The binder covered a surface of the Fructobacillus preprotein translocase subunit SecB where a helix lies beside β-strands, exposing hydrophobic side chains with charged residues at their margin.

Target sequence: MTRLLYSKNRVYNINYNFNPDKSFENHEKVKISLINAKVGFPDKGPWDEAIINIDVGVETKVNEEMFRTLSFSVRFFFKIKGDIENVTEKFVMDQGYGTIMSNIQALIKSISEIGGNIPIIINDINPNIENITDVE

Starting design, a helical minibinder of 72 residues: MTKEEMLKKLEEQYEKLKDKGPVNFMLQMFVIFGMPLKFGFEMYDVVDDPNLTDEEKLEKLKEIVDRFADSQ

Folding the sequences together gives this model.
């Protein structure tokens, strides 16, 4: 049975800006974008790695004014176990989605704390995955 | 969010993302609606279908959102 095992990620092009002259309030409104998603996987051996590359953007507003912006790119790497001929774009996304969303949420939280700011915590971009009994 | 609000956001996102491919559209639907993967992959298949016009795709996507809203 073909499956993906998460290996690592690489984060790059980190840009984090905020206006130090603005007070932070409980009313920070957050907008997130995931763009330029690219999925890569081999057609044939000997390559056995799949990737998902996503550009992440975060913008926030306080009192309708921009407060902070955060952007980065992240590449996720997965090891393909089993027959690589069964790997498709949908398969990579299905197998990798939960991992990439958890990691993106953690990255946003960690980076947004830089400079003494309240962390941006995102709980709603991780869809429910149907409980599937794993065959061991 | 109400069903009418969901449908309005869906239309806005389709116009914005229709030429960006099914993965990008599906990801944005997860971000905006927090929908289960099964609905996202249904949307993936609609957007990826070369035999559908933009109007047909949008109508099918609205049907998927309607089912998601009713499941809430």
């Amino acid at each position: 049975m073909t499956r993906l095992l998460y290996s690592k990620n690489r984060v790059y092009n980190i840009n984090y800006n905020f206006n130090p002259d603005k007070s932070f309030e409980n009313h920070e409104k957050v907008k997130i974008s995931l763009i330029n998603a690219k999925v890569g996987f081999p057609d044939k051996g000997p390559w056995d790695e799949a990737i998902i590359n996503i550009d992440v953007g975060v913008e926030t507003k306080v009192n309708e004014e921009m407060f902070r912006t955060l952007s980065f790119s992240v590449r996720f790497f997965f090891k393909i176990k089993g027959d690589i001929e069964n790997v498709t774009e949908k398969f990579v996304m299905d197998q990798g989605y939960g991992t990439i969303m958890s990691n993106i949420q953690a990255l946003i939280k960690s980076i947004s704390e830089i400079g003494g700011n309240i962390p941006i915590i995102i709980n709603d971009i991780n869809p429910n995955i149907e409980n599937i009994t794993d065959v061991e | 969010m109400t069903k009418e609000e969901m449908l309005k956001k869906l239309e806005e996102q389709y116009e914005k993302l229709k030429d960006k491919g099914p993965v990008n559209f599906m990801l944005q639907m997860f971000v905006i609606f927090g929908m289960p993967l099964k609905f996202g992959f249904e949307m993936y298949d609609v957007v990826d279908d070369p035999n559908l016009t933009d109007e047909e795709k949008l109508e099918k996507l609205k049907e998927i959102v309607d089912r998601f809203a009713d499941s809430q």

All structures and binding outcomes described here came from computation rather than experiment.

At the start, the binder's second helix laid Val23, Met26 and Leu27 against target Met93 and Phe30 against target Tyr97, while Asn24 hydrogen-bonded to the backbone of a target strand. The third helix rested on the target's helix, with Asp45 forming a salt bridge to target Lys90. A script chose each variant's swaps and applied them to the running best. Residues belong to the binder unless marked as the target's.

## Variant 1: P36D/F41L/Y44F

Loop residue Pro36 had only grazed the target. In the third helix, Phe41 lay against target Lys90, Met93 and Asp94, and Tyr44 against target Glu89 and Lys90, hydrogen-bonding to the glutamate. The takeaway was that predicted binding improved greatly, and this variant became the running best.

Asp36 made no lasting contact, Leu41 kept target Lys90 and Asp94, and Phe44 kept its packing without the hydrogen bond. The binder shifted, taking Leu27 from target Tyr97 to target Leu34 and Ile54, and bringing Phe30 onto target Met101. Better seating of these hydrophobic side chains may explain the gain, although no single swap could be credited.

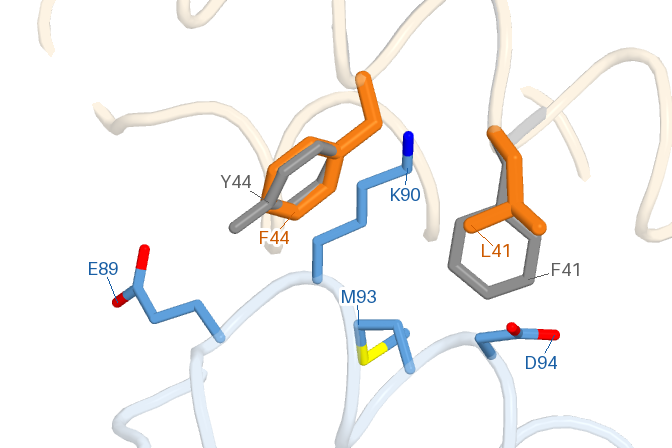
F41L/Y44F beside target Glu89, Lys90, Met93 and Asp94, with the old binder laid onto the new pose (old side chains gray, new ones orange, target residues blue). Each close-up shows one of several predicted models, with close polar atoms joined by dashes; only those that persist from model to model count as bonds in the text.

## Variant 2: K9E/L17H/D66E

In the first helix, Lys9 had brushed target Asn131 and Leu17 had no stable partner; neither did Asp66 in the fourth. This variant's predicted engagement with the target faded, and it was set aside.

Neither glutamate held a contact, and His17 only skimmed target Ile35. Asn24 lost its packing against target Ala37 while Leu27 and Val31 gained partners, so the contacts did not clearly explain the decline.

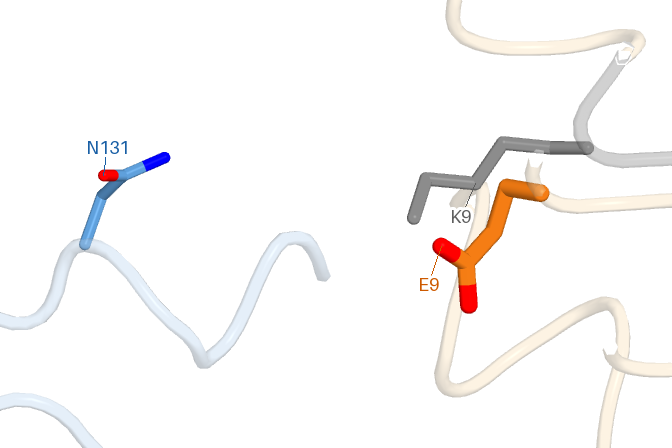
K9E near target Asn131.

## Variant 3: L17H/Q28L

Leu17 still lacked a partner, and Gln28, in the second helix, lightly touched target Leu34. When L17H/Q28L was introduced, the modelled complex was tighter, and both swaps were carried forward.

In a shifted pose, His17 met target Val135 and Glu136, and Leu28 met the same valine. Phe30 gained target Gln105 and a backbone hydrogen bond to target Asn123, while Asn24 moved its packing from target Ala37 to Ile35. Leucine plausibly suited the nonpolar valine better than glutamine would, but its contribution was not separated from that of His17.

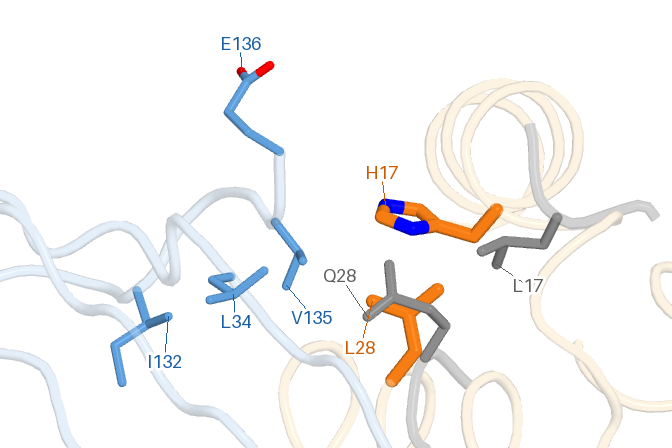
L17H/Q28L with target Leu34, Ile132, Val135 and Glu136.

## Variant 4: L37I/L41H

In the third helix, Leu37 had rested on target Tyr97, and Leu41 on target Lys90 and Asp94. In silico, L37I/L41H sharply lowered the expected affinity, and the running best stood.

Both new residues kept those partners, and His41 added a hydrogen bond to target Asp94, so the contacts alone did not account for the loss. Partly burying a polar ring, or placing a β-branched residue in a helix, may have cost more than that bond returned.

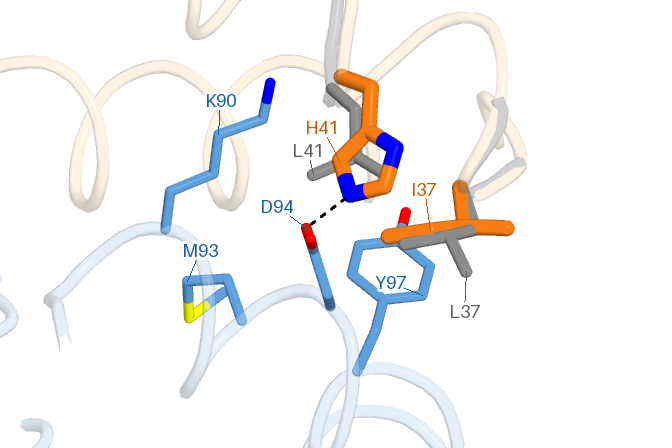
L37I/L41H with target Lys90, Met93, Asp94 and Tyr97.

## Variant 5: L27D/G34S/L41R

Leu27 had sat among target Ile54, Met93 and Met101, loop residue Gly34 had grazed target Asn123, and Leu41 had covered target Lys90 and Asp94. Given these swaps, expected binding was greatly diminished, and none was kept.

The variant could not be placed reliably on the target. A likely cause was Asp27, since a carboxylate entering a hydrophobic patch sheds water without gaining a partner. Arg41 may also have been repelled by target Lys90.

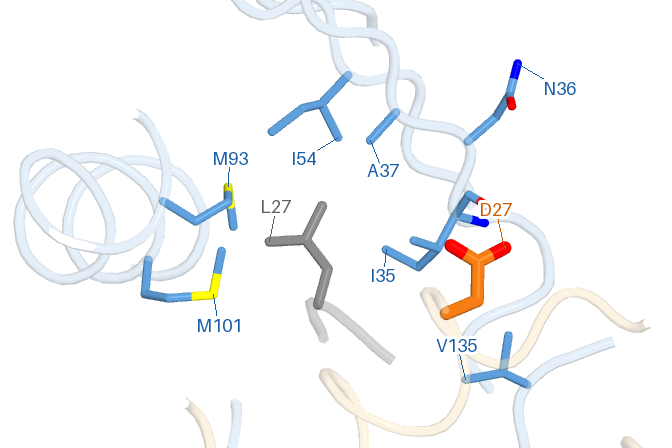
L27D laid onto the earlier design's pose, near target Ile54, Met93 and Met101.

## Variant 6: N24L/M26L/L27N

Asn24 had hydrogen-bonded to the backbone of target Ile35 and Ala37, Met26 had touched target Met93 and Tyr97, and Leu27 had occupied the patch around target Ile54. Incorporating these swaps was predicted to reduce affinity severely, and they were discarded.

No dependable pose emerged. A leucine side chain cannot make asparagine's hydrogen bonds, and asparagine suits nonpolar surroundings poorly, so the chemistry was probably mismatched at both positions 24 and 27.

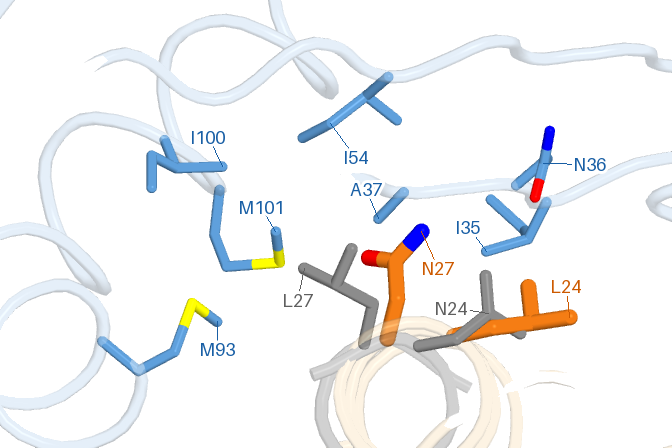
N24L/L27N laid onto the earlier design's pose, near target Ile35, Ala37, Ile54 and Met93.

## Variant 7: F30Y/L41I/F44H

Phe30 had lain against target Tyr97, Met101 and Gln105, while Leu41 and Phe44 shared target Lys90. The upshot was that computed binding deteriorated greatly, leaving the running best unchanged.

The new contacts could not be established. Tyrosine's hydroxyl and histidine's polar ring may have been costly to bury, and isoleucine may have fitted differently from leucine, but these effects were inseparable.

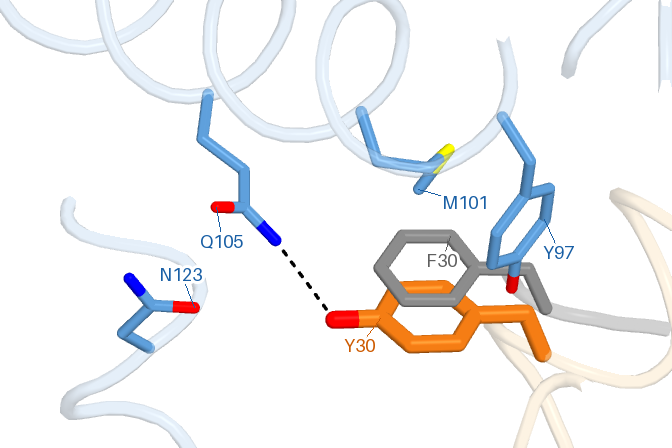
F30Y with target Tyr97, Met101, Gln105 and Asn123.

## Variant 8: L28P/F30K

Leu28 had contacted target Val135, and Phe30 had covered target Tyr97 and Met101. The L28P/F30K variant's modelled engagement fell steeply, and it was dropped.

Its position on the target was uncertain. Proline, which lacks a backbone amide hydrogen, probably disturbed the second helix, while lysine would have put a charge where an aromatic ring had packed.

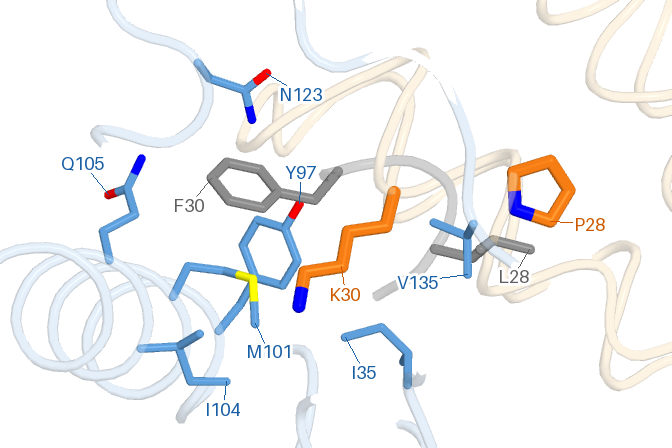
L28P/F30K laid onto the earlier design's pose, near target Tyr97, Met101 and Val135.

## Variant 9: H17N/F30M

His17 had touched target Val135 and Glu136, and Phe30 had combined its ring contacts with a backbone hydrogen bond to target Asn123. When H17N/F30M was introduced, the predicted complex was far weaker, and neither swap was retained.

Asn17 had no steady partner, and Met30 kept only target Tyr97. As the binder shifted, Met26 lost target Tyr97 and Leu27 lost target Ile54. One or both rings had probably helped to hold the second helix in place.

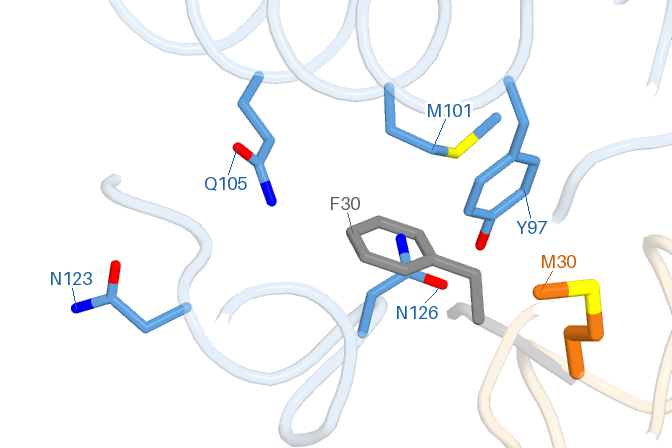
F30M with target Tyr97, Met101, Gln105 and Asn123.

## Variant 10: L27F/L41Q

Leu27 had reached target Ile54, Met93 and Met101, and Leu41 target Lys90 and Asp94. In silico, L27F/L41Q lowered the expected affinity, so the running best remained.

Phe27 gained target Ile35 but lost target Met93, and Gln41 hydrogen-bonded to target Asp94 but lost target Lys90. The patch apparently accommodated a larger hydrophobic residue, perhaps imperfectly. As with His41, a new hydrogen bond was not enough to improve the variant.

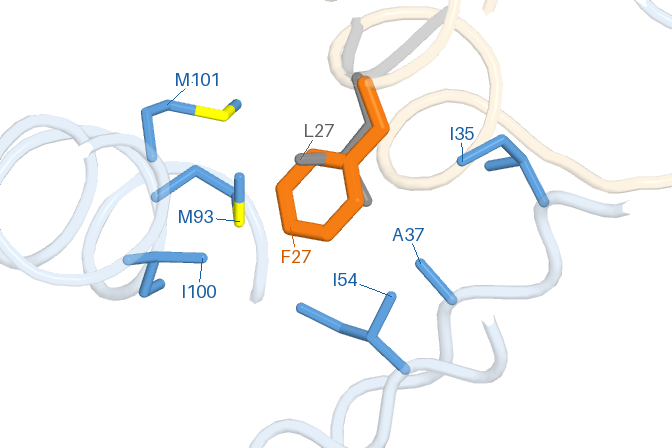
L27F among target Ile35, Ile54, Met93 and Met101.

## Variant 11: F30E/L37P

Phe30 and Leu37 had both pressed against target Tyr97, from the second and third helices. Given F30E/L37P, binding was expected to be much diminished, and the pair was rejected.

No trustworthy arrangement was found. Glutamate would have replaced a broad nonpolar face with a charge, and proline may have distorted the third helix, leaving the target's tyrosine poorly covered.

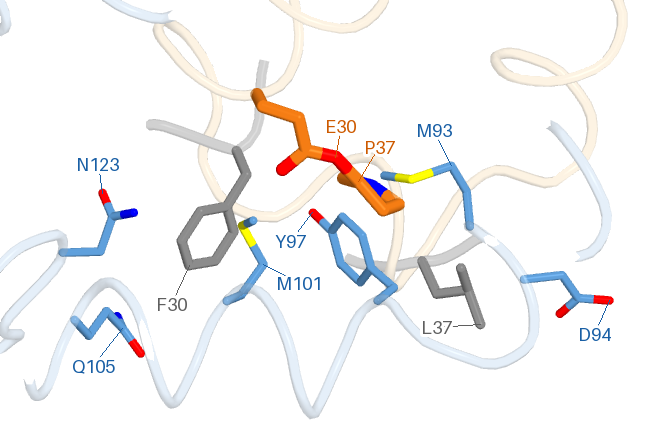
F30E/L37P laid onto the earlier design's pose, near target Tyr97, Met101 and Gln105.

## Variant 12: P22A/L27D

Pro22, early in the second helix, had only brushed target Glu89, whereas Leu27 lay within the target's hydrophobic patch. Incorporating P22A/L27D cut the computed affinity sharply, and the variant was abandoned.

The pose was again unresolved. Asp27 had now accompanied a large loss alongside different swaps, which strengthened the inference that charge was unwelcome there, although a structural role for Pro22 remained possible.

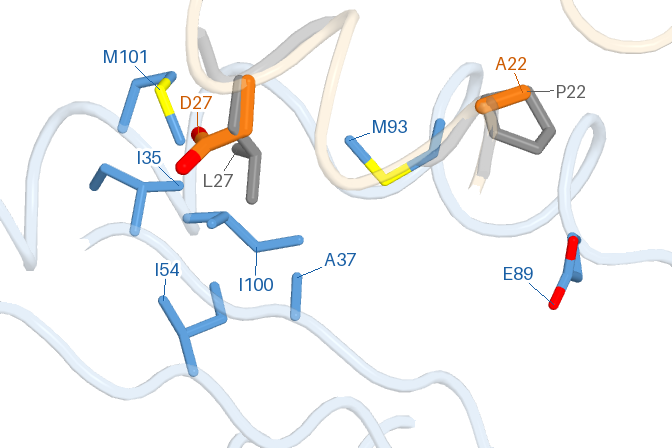
P22A/L27D laid onto the earlier design's pose, near target Ile54, Glu89, Met93 and Met101.

## Variant 13: Q13F/L28V/G34L

Gln13, in the first helix, and Leu28 had both touched target Val135, with Gln13 also hydrogen-bonding to its backbone. Gly34 had skimmed target Asn123. The result was a large deterioration in predicted binding, and the running best held.

Without a reliable pose, several explanations stayed open. Phenylalanine could not supply glutamine's hydrogen bond, valine had a shorter reach than leucine, and the loop may have needed glycine's flexibility.

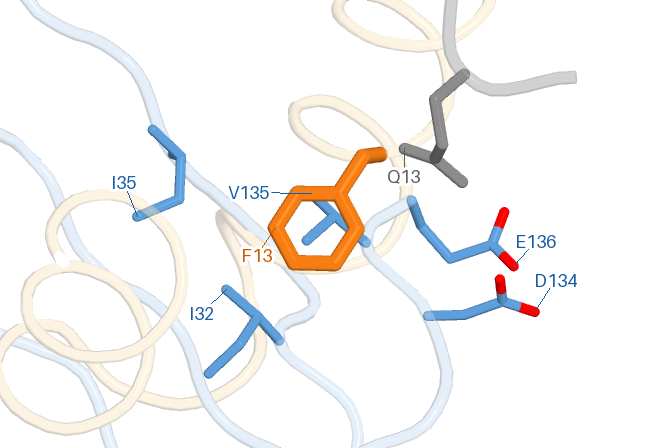
Q13F laid onto the earlier design's pose, near target Asp134, Val135 and Glu136.

## Variant 14: K9E/K16R/V31E

Lys9 had hydrogen-bonded to the backbone of target Thr133, and Lys16, in the same helix, had grazed target Val135 and Glu136. Val31, in the second helix, lay against target Ile32. This variant's predicted engagement faded greatly, and it was not adopted.

Glu9 and Arg16 held no contacts, and Glu31 lay against target Ser33. The binder shifted, parting Leu28 from target Val135 and Phe30 from target Gln105. Placing a charge beside the target's isoleucine was a plausible cause, though not an isolated one.

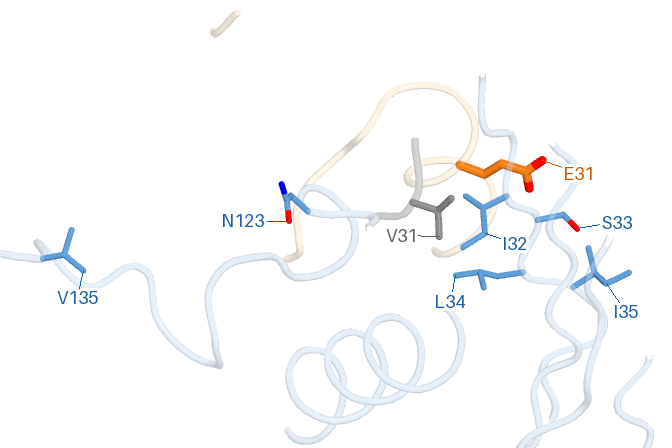
V31E with target Ile32, Ser33, Leu34 and Ile35.

## Variant 15: M26G/F44I

Met26 had covered target Met93 and Tyr97, and Phe44 target Glu89 and Lys90. With M26G/F44I introduced, the modelled complex was much weaker, and the swaps were dropped.

The binder found no convincing placement. Glycine removed a packing side chain and probably destabilized the second helix, while isoleucine may not have replaced the flat ring lying along the target's charged side chains.

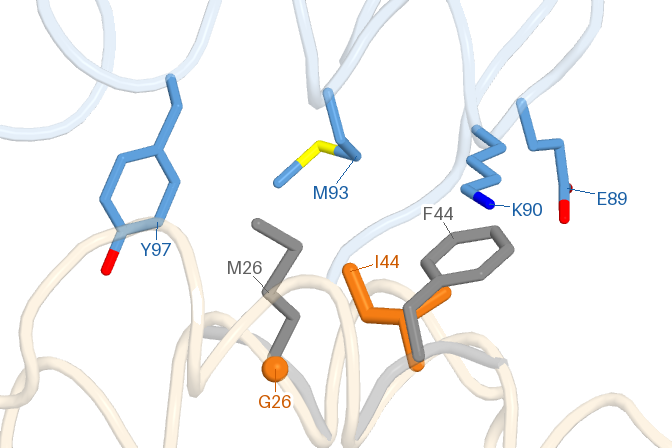
M26G/F44I laid onto the earlier design's pose, near target Glu89, Lys90, Met93 and Tyr97.

## Variant 16: L27P/L28I

Leu27 had engaged target Ile54, Met93 and Met101, and its neighbour Leu28 had met target Val135. In silico, L27P/L28I greatly lowered the expected affinity, and the running best was kept.

No contacts could be assigned with confidence. Proline in the middle of the second helix probably disrupted both backbone and packing, so little could be learned about Ile28.

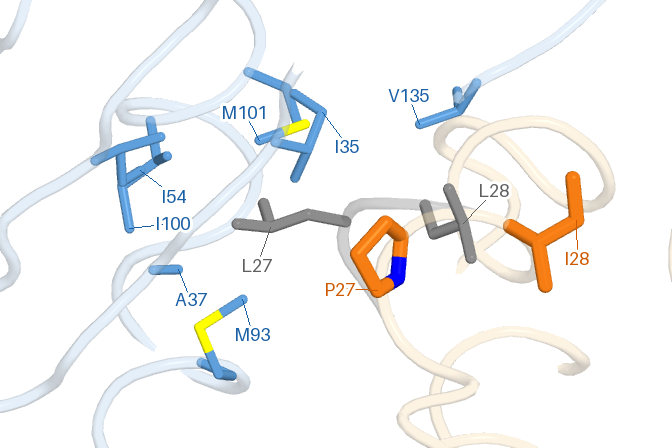
L27P/L28I laid onto the earlier design's pose, near target Ile54, Met93, Met101 and Val135.

## Variant 17: V23F/N24Q/F30M

Val23 had fitted among target Val39, Glu89 and Met93, Asn24 had bonded to the target's strand, and Phe30 had covered target Tyr97 and Met101. Given these swaps, expected binding was far poorer, and none was carried forward.

The pose was indeterminate. Phenylalanine may have crowded position 23, and the longer glutamine may have misplaced its amide. F30M had also appeared in an earlier large loss.

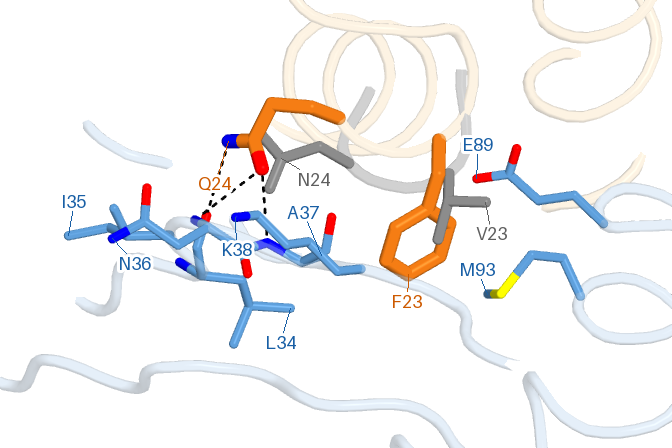
V23F/N24Q with target Ile35, Ala37, Glu89 and Met93.

## Variant 18: V23L/V31A

Toward opposite ends of the second helix, Val23 had touched target Val39, Glu89 and Met93, and Val31 target Ile32. Incorporating V23L/V31A was predicted to reduce affinity greatly, and the variant was set aside.

Leu23 traded target Val39 for target Ala37 and Ile52, while Ala31 scarcely reached target Ile32 and Leu34. In the shifted pose, Met26 lost target Tyr97 and Leu27 lost target Met93. Adding bulk at one end and removing it at the other may have unseated the helix.

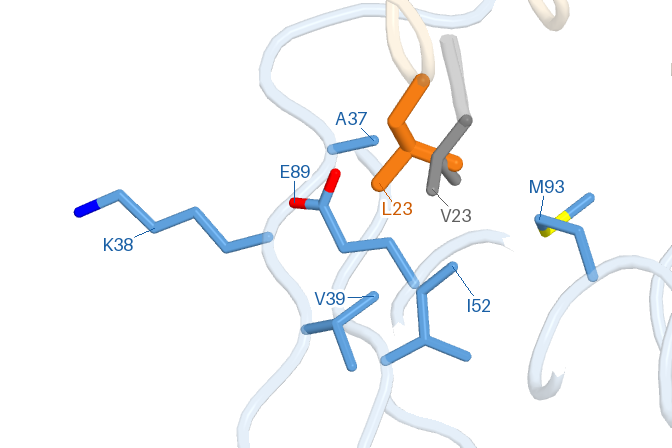
V23L among target Ala37, Val39, Ile52, Glu89 and Met93.

## Variant 19: L7K/K9G

In the first helix, Leu7 had no persistent target contact, and Lys9 had hydrogen-bonded to the backbone of target Thr133. The takeaway for L7K/K9G was that predicted binding improved, making it the running best.

Neither Lys7 nor Gly9 held a contact, so the gain had no direct explanation at the interface. The Lys9 hydrogen bond appeared dispensable in this setting.

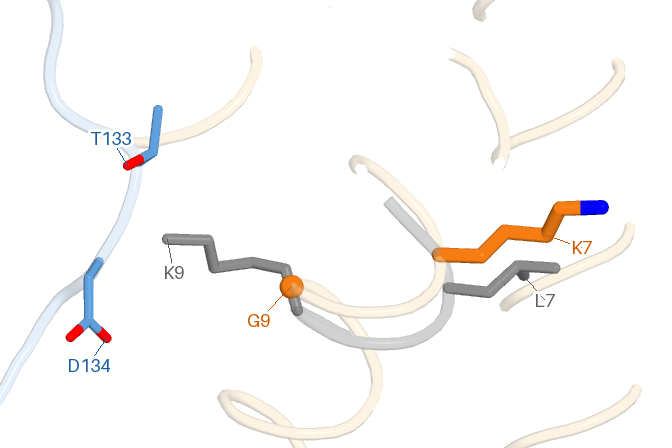
L7K/K9G with target Thr133 and Asp134.

## The overall best design

Variant 19 was the overall best, carrying L7K/K9G/L17H/Q28L/P36D/F41L/Y44F. Its predicted binding was far better than the starting design's, and its interface was modelled with confidence.

Final sequence: MTKEEMKKGLEEQYEKHKDKGPVNFMLLMFVIFGMDLKFGLEMFDVVDDPNLTDEEKLEKLKEIVDRFADSQ

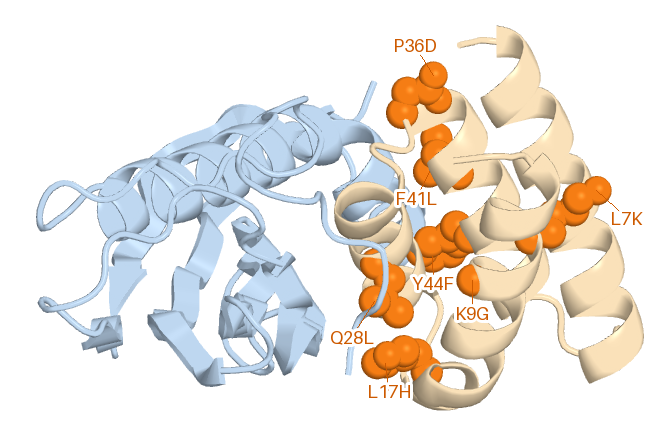
The final complex, with the target pale blue, the binder pale orange and side chains that differ from the start as orange spheres.

Because swaps always came in groups, preferences at individual positions remained inferences. The predictions favored a closely fitted, hydrophobic second helix: leucine at 27 among target Ile35, Ile54, Met93 and Met101, methionine at 26 and phenylalanine at 30 against target Tyr97, and compact valines at 23 and 31. Asn24 was the polar exception, bonding to the backbone of target Ile35 and Ala37.

On one flank, they favored nonpolar Leu28 and Ile32 against target Val135, with Gln13 and His17 hydrogen-bonding to its backbone and Lys16 pairing with target Asp134. On the other, they favored nonpolar Leu37, Leu41 and Phe44 along the target's helix, beside the salt bridge from Asp45 to target Lys90.

The predictions disfavored variants with charged or polar side chains at 27, 30, 31 or 41, even where position 41 gained a hydrogen bond. They also weighed against resizing the residues at 23 and 31, replacing Asn24, or introducing proline or glycine into the contact positions of the second and third helices.